# Fitting a helical minibinder to a histidine phosphatase

How do you cover a protein surface where aromatic rings sit among charged groups? Burying a ring is usually favorable, but burying the carboxylate beside it strips away water, and something has to make up for that loss. This is the problem posed by our target, a histidine phosphatase family protein from Thermoplasmata.

Here is the target: MSKNPAVLPVDEWPRKVVRHTITFVRHGQKNGPGFSADLTEKGRRDAYLAGERIRYPLDLVMASPSPRAISTAMAIREGNGSHAKLVIEEQLAEPGLGMYTDFSDAMRAFFLCIRSIIDENRAETIVAATHNYVVEYVAEVFRCRNAEPGLLEGITVNLEDFFQVCESL

And here is our starting minibinder, 75 residues long: VDLEEARDRFIERLWRRFEKFKKDSDSGGESPESVEEMLDLIPYVIDLYERFGEKSKLIQKLYASIKAKVPPEYF

Predicted structure:
Amino acid sequence: MSKNPAVLPVDEWPRKVVRHTITFVRHGQKNGPGFSADLTEKGRRDAYLAGERIRYPLDLVMASPSPRAISTAMAIREGNGSHAKLVIEEQLAEPGLGMYTDFSDAMRAFFLCIRSIIDENRAETIVAATHNYVVEYVAEVFRCRNAEPGLLEGITVNLEDFFQVCESL
Amino acid sequence: VDLEEARDRFIERLWRRFEKFKKDSDSGGESPESVEEMLDLIPYVIDLYERFGEKSKLIQKLYASIKAKVPPEYF
Repeated sequence: MSKNPAVLPVDEWPRKVVRHTITFVRHGQKNGPGFSADLTEKGRRDAYLAGERIRYPLDLVMASPSPRAISTAMAIREGNGSHAKLVIEEQLAEPGLGMYTDFSDAMRAFFLCIRSIIDENRAETIVAATHNYVVEYVAEVFRCRNAEPGLLEGITVNLEDFFQVCESL
Repeated sequence: VDLEEARDRFIERLWRRFEKFKKDSDSGGESPESVEEMLDLIPYVIDLYERFGEKSKLIQKLYASIKAKVPPEYF
């Protein structure tokens, strides 16, 4: 009885962020513009509280290399109380890094890269802290209805569906 | 999954977001948060245009829209 995923607020995380899922989440409130901006105190606290809502232990957190995304992933992990490994991945900041002639090939490489990280870590419950346009990027592939995430909103996909998409690329 | 269709939907979504920002800005209705979001998108769109613009009319359209509204100091 699955339906298209939607961009969801953290209130849904106890039910949605469960074993065998990956969640791509927009970072928390930042303290200014630009790539180097980090979280405000409120942004860090909100990310910690979001992590507390996850009832299943995380085994992997991923982050864009931006300070605010890294801080978001770390705060979510701390709130969850898990000892998940942190993996920093450039494509979470800028999908399509590399030499491609068509953007669809860059999109394919993004998903295969994320799949490879999941496989290498044998991860089953993953949160990837990233940016609004990356969440929207993923949401378009999964035909998500409300694709524009607010702060700490994201898309959760079960790993079976995620791997199925990766195999169809 | 049709990645070409997903690519086009993604690029069009970025374009529509910027067009909405231009409309809101012209009427004085843009929020400070929306300004920060657009400024965060500019480097990404510039990279898309530089790498894929020659072969993508949608990316050309997106870049032209941003260039028309964004102050030159962000380029």

Every structure and every shift in binding here is computed, not measured. Each variant is made from, and compared with, the best design so far, which I call the template.

## Charges and rings along the two helices

We begin on the binder's first helix with R17H, and the predicted effect is negative. Arg17 forms a salt bridge with the target's Glu136. Histidine still touches that glutamate and hydrogen-bonds to it, but it is shorter and mostly uncharged, so it probably cannot replace the ion pair.

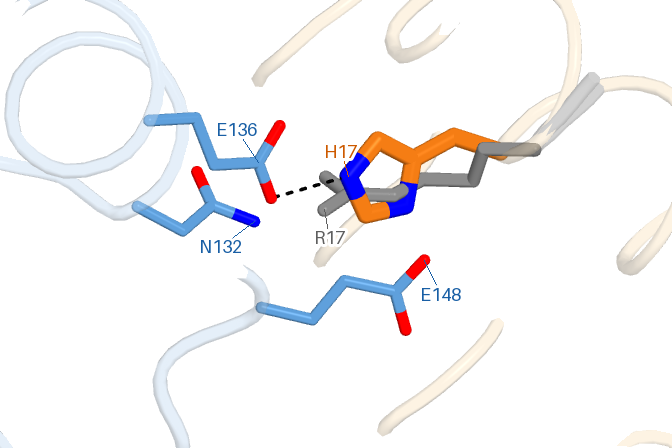
R17H, with the old side chain in gray, the new one in orange, and the target's Asn132, Glu136 and Glu148 in blue. In every panel, a dashed line is a polar contact in that particular model; the text follows the consensus of the predictions, so the two can differ.

On the second helix, Y44E sends computed binding sharply down. Tyr44 rests against the target's Glu94, Pro95 and Tyr133, whereas the glutamate variant cannot be placed with confidence. Presumably we lose the ring's packing and also put one acid beside another.

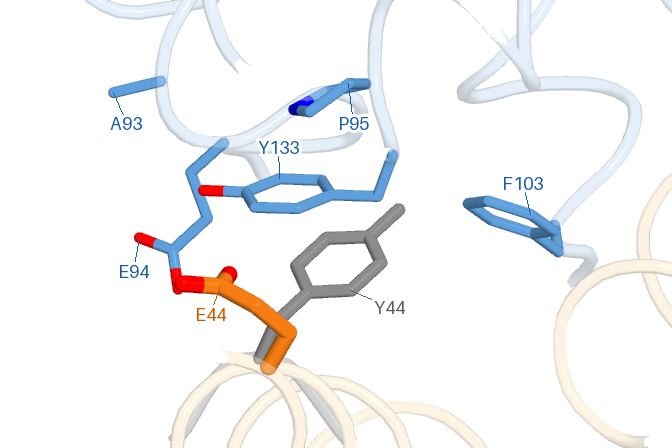
Y44E, laid onto the template's pose near the target's Glu94, Pro95, Phe103 and Tyr133.

Together, A6E and F10Y are predicted to be strongly deleterious. In the template, Ala6 touches the target's Val141, and Phe10 nestles among its Phe103, Tyr133, Glu136, Tyr137 and Glu140. The variant has no reliable pose. Both changes add polarity at packed positions, and we cannot say which is responsible.

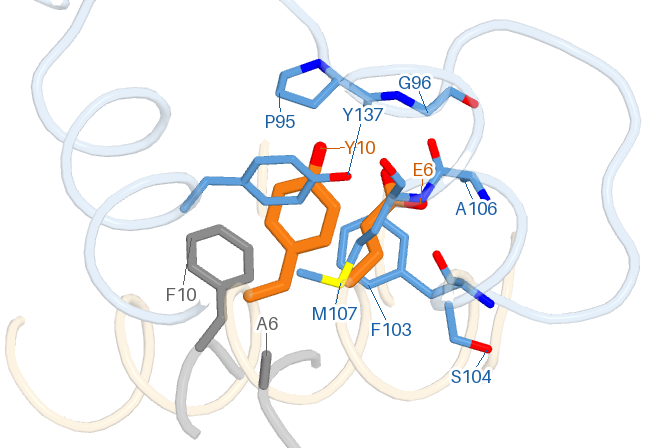
A6E and F10Y, laid onto the template's pose, with target residues including Phe103, Met107 and Tyr137.

## The target's loops

With E5A and F52L, the binder is less likely to bind, by the model. Glu5 pairs with the target's Arg143, and Phe52 lies along the target stretch from Tyr100 to Phe103. Neither replacement keeps a steady contact, so either loss could matter.

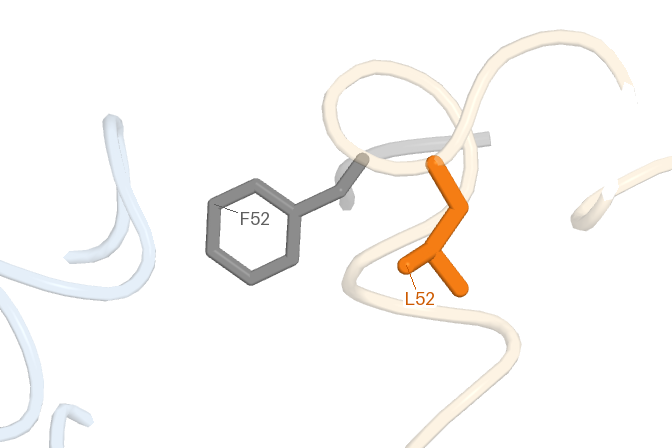
F52L in the double variant, with the old binder laid onto the new pose and no target residue near enough to draw.

For F52P, computed binding goes down. Of the four target residues that the phenyl ring touches, proline keeps only Tyr100. The smaller footprint is a likely cause, and proline may also disturb the helix.

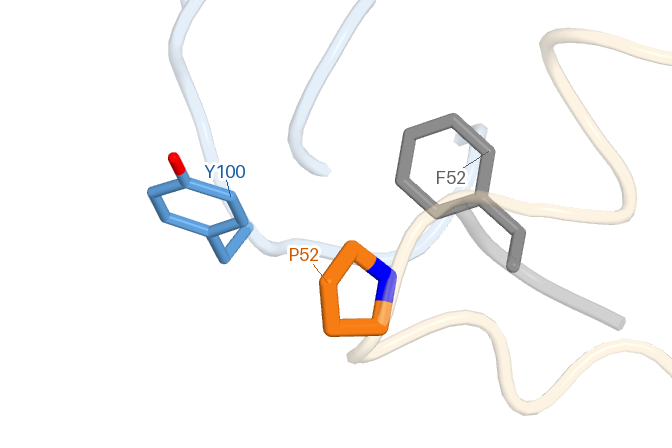
F52P beside the target's Tyr100, with the old binder laid onto the new pose.

Earlier in that helix, E36F has a negative predicted effect. Glu36 makes a salt bridge with the target's Lys30. Phenylalanine instead offers that lysine a backbone hydrogen bond and leans on the target's Gly32 and Pro33. The added packing apparently does not repay the lost charge pair.

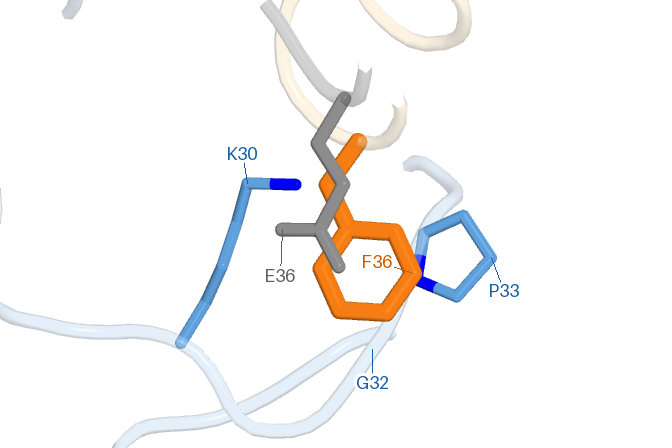
E36F with the target's Lys30, Gly32 and Pro33.

## Around the target's Phe103 and Glu140

Now take F10R, which the model makes far less likely to bind. Phe10 has three of the target's aromatic rings around it, and with arginine there, no dependable pose emerges. Two target glutamates are close by, yet the result suggests that this spot suits a flat, nonpolar ring better than a countercharge.

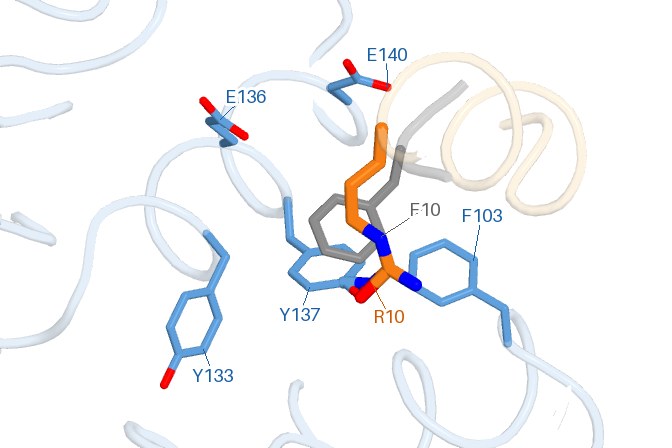
F10R among the target's Phe103, Tyr133, Glu136, Tyr137 and Glu140.

F52L on its own is predicted to be strongly deleterious. Leucine reaches the target's Phe103 but lets go of Tyr100, Thr101 and Asp102, so being hydrophobic seems insufficient here. The contacts do not explain why the penalty is milder when E5A comes along.

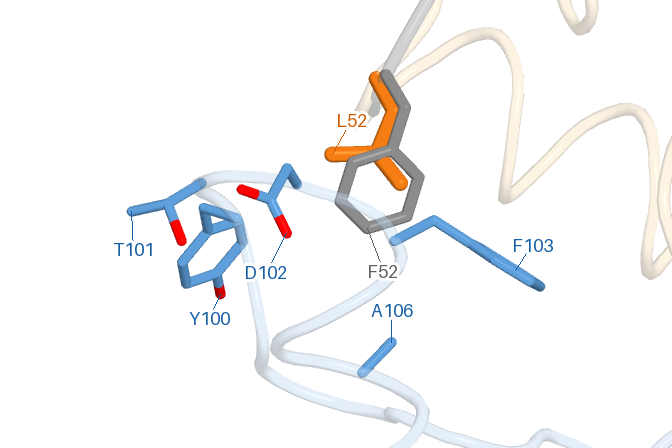
F52L with the target's Tyr100 through Phe103 and Ala106.

Computed binding falls with R9A. Arg9 holds the target's Glu140 by both a salt bridge and a hydrogen bond to its backbone, while alanine merely touches it. Those bonds appear to be worth more than relief from the nearby positive charge of the target's Arg143.

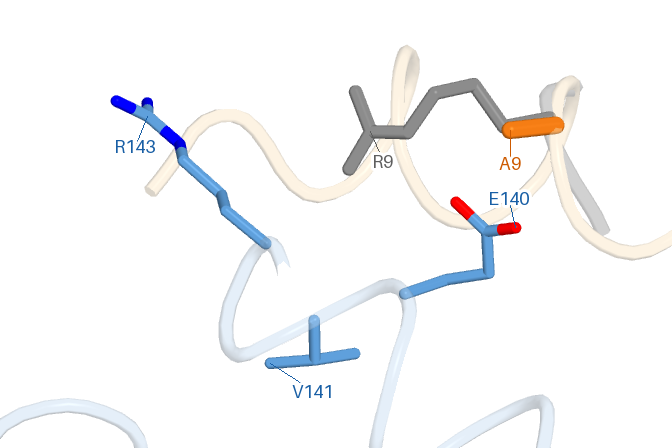
R9A with the target's Glu140, Val141 and Arg143.

For F52T, the predicted effect is strongly negative. Threonine, like leucine alone, keeps only the target's Phe103 from the original set of contacts. Polar or nonpolar, a smaller side chain seems unable to span the loop as the ring does.

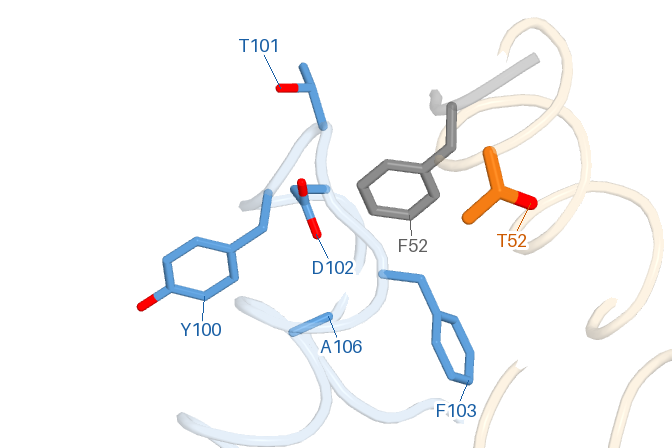
F52T with the target's Tyr100 through Phe103 and Ala106.

## The polar flanks of the interface

R17F makes binding much less likely, by the model. The salt bridge from Arg17 to the target's Glu136 is no longer possible, and the binder's placement becomes uncertain. Taken with histidine, this suggests an order of preference beside that acid: a positive charge, then a hydrogen bond donor, then a nonpolar ring.

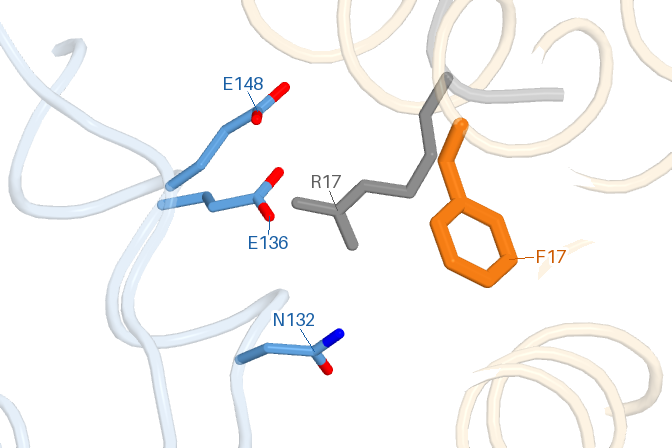
R17F with the target's Asn132, Glu136 and Glu148.

E5N is predicted to be neutral. The salt bridge from Glu5 to the target's Arg143 disappears, and asparagine finds no lasting partner. Ion pairs exposed to water often contribute little, and this may be one of them. The template stays as it is.

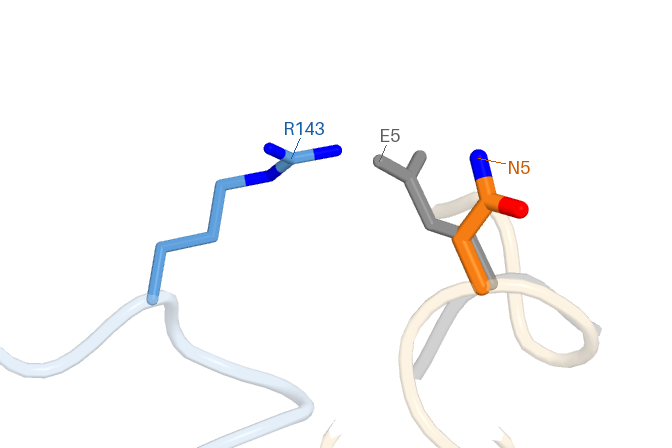
E5N with the target's Arg143.

With R7S, computed binding goes up. Arg7 pairs with the target's Asp102 and lies against its Phe103 and Met107. Serine keeps the Phe103 contact and adds a hydrogen bond to the target's Tyr137. A small hydroxyl may fit these largely hydrophobic surroundings better than a bulky cation, even at the price of a salt bridge. This variant becomes the template.

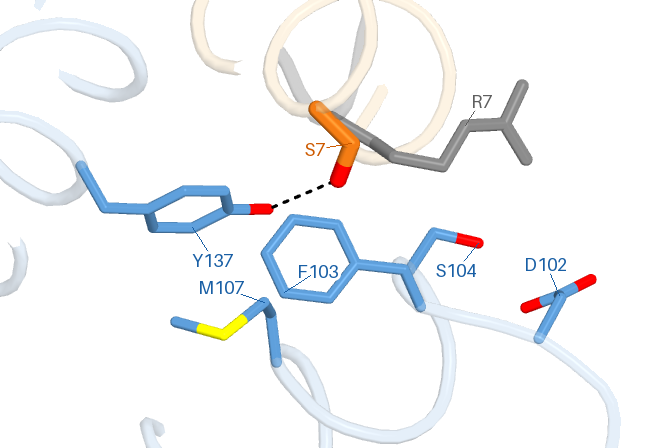
R7S with the target's Asp102, Phe103, Ser104, Met107 and Tyr137.

Combining R51M with F52V has a large negative predicted effect. Arg51 donates a hydrogen bond to the backbone of the target's Gly96, whereas methionine only rests against Gly96 and Leu97. Phe52, which in this template also reaches the target's Ala106, gives way to a valine with no steady contact. That fits the other replacements of the ring, though we cannot apportion the loss between the two changes.

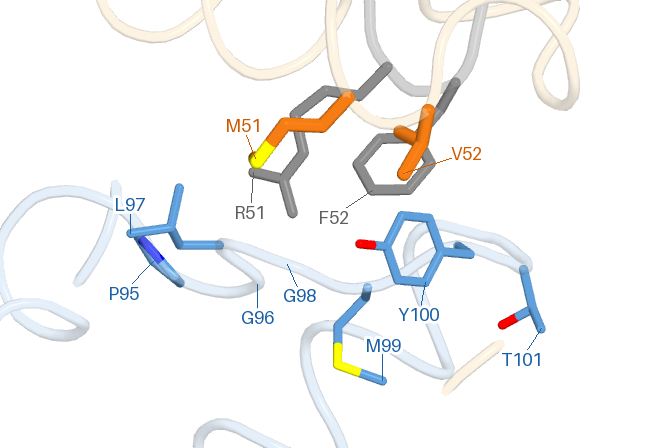
R51M and F52V along the target's loop from Pro95 to Thr101.

R9H is predicted to be deleterious. Histidine hydrogen-bonds to the target's Glu140, but arginine's salt bridge and its bond to the backbone are gone. As with alanine, the likely lesson is that this position needs both reach and charge.

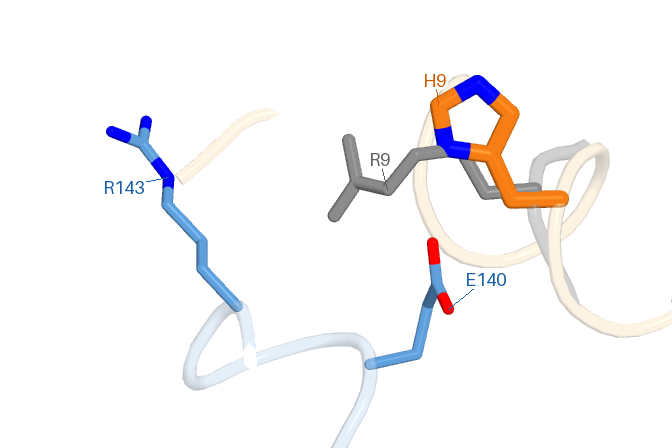
R9H with the target's Glu140 and Arg143.

## Around the target's Arg26 and Asn132

The variant carrying E37K and S56N is more likely to bind, by the model. Glu37 pairs with the target's Arg26, while lysine only grazes that residue and a few others, including Asn132 and Glu148. Two salt bridges appear nearby, from the binder's Arg17 to the target's Glu148 and from the binder's Asp40 to Arg26. Binder position 56, in a loop, has no steady target contact before or after. Rearranged charge pairs are a plausible explanation, but neither change is tested alone. Both go into the template.

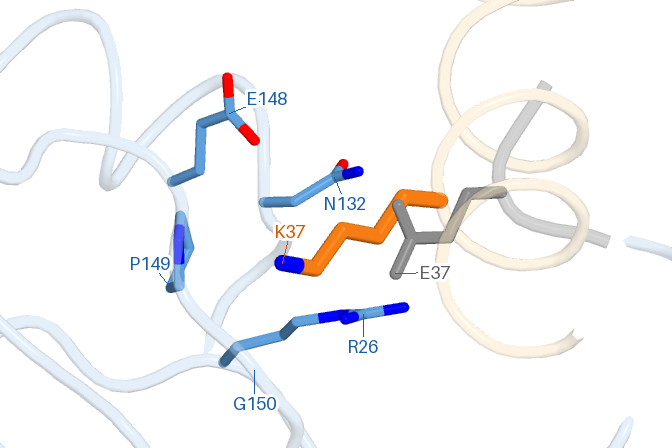
E37K with the target's Arg26, Asn132, Glu148, Pro149 and Gly150.

For D40Q, the predicted effect is positive. Asp40 forms salt bridges with the target's Arg26 and Lys30, and glutamine trades both for a hydrogen bond to its Asn132. Meanwhile the target's Tyr133 gains packing from the binder's Leu14 and a hydrogen bond from the backbone of the binder's Leu41. Perhaps a neutral amide costs less to bury and lets the helices settle around that tyrosine. We keep this change.

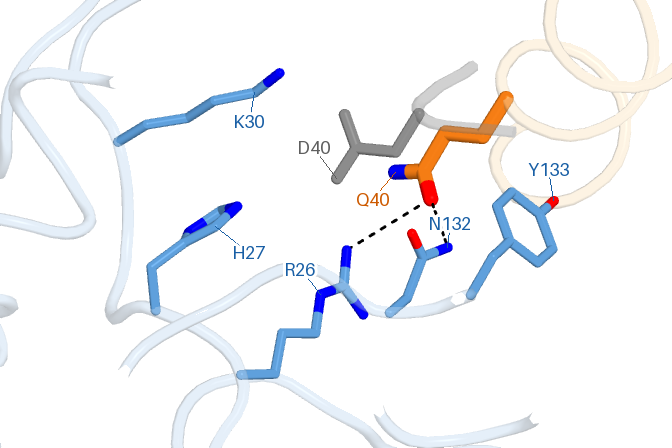
D40Q with the target's Arg26, His27, Lys30, Asn132 and Tyr133.

## The interface as a whole

The best design carries R7S, E37K, D40Q and S56N. Its modelled interface is confident, and its computed binding is far above that of the starting design.

Here is its sequence: VDLEEASDRFIERLWRRFEKFKKDSDSGGESPESVEKMLQLIPYVIDLYERFGEKNKLIQKLYASIKAKVPPEYF

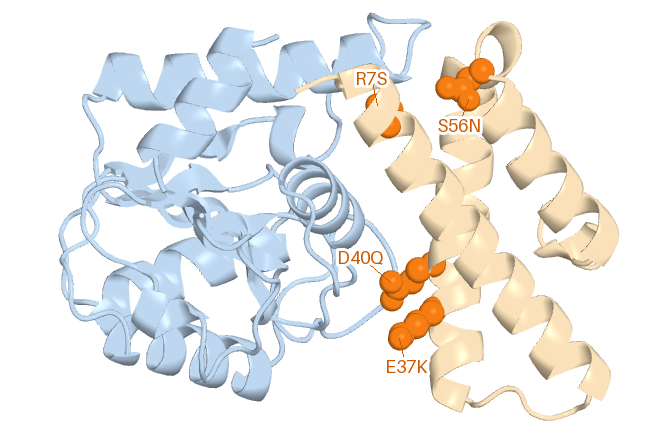
The final complex, with the target in pale blue, the binder in pale orange, and the side chains changed from the start as orange spheres.

So what does this target want? The predictions favor three aromatic anchors on the binder: Phe10 among the target's rings, Tyr44 against its Tyr133, and Phe52 along its Tyr100 to Phe103 stretch. They also favor long, positive side chains at binder positions 9 and 17, facing the target's Glu140 and Glu136.

Elsewhere, they prefer neutral hydrogen bond partners to the original charges, with a small serine at position 7 and a glutamine at 40. Lysine at 37, which ends up paired with the target's Glu148, is favored in company with Asn56, and the charge at position 5 appears dispensable.

The changes to avoid, by the model, are swapping the rings at 10 or 44 for charged side chains, shrinking the ring at 52, replacing the arginines at 9 or 17, and trading the acid at 36 for a nonpolar ring.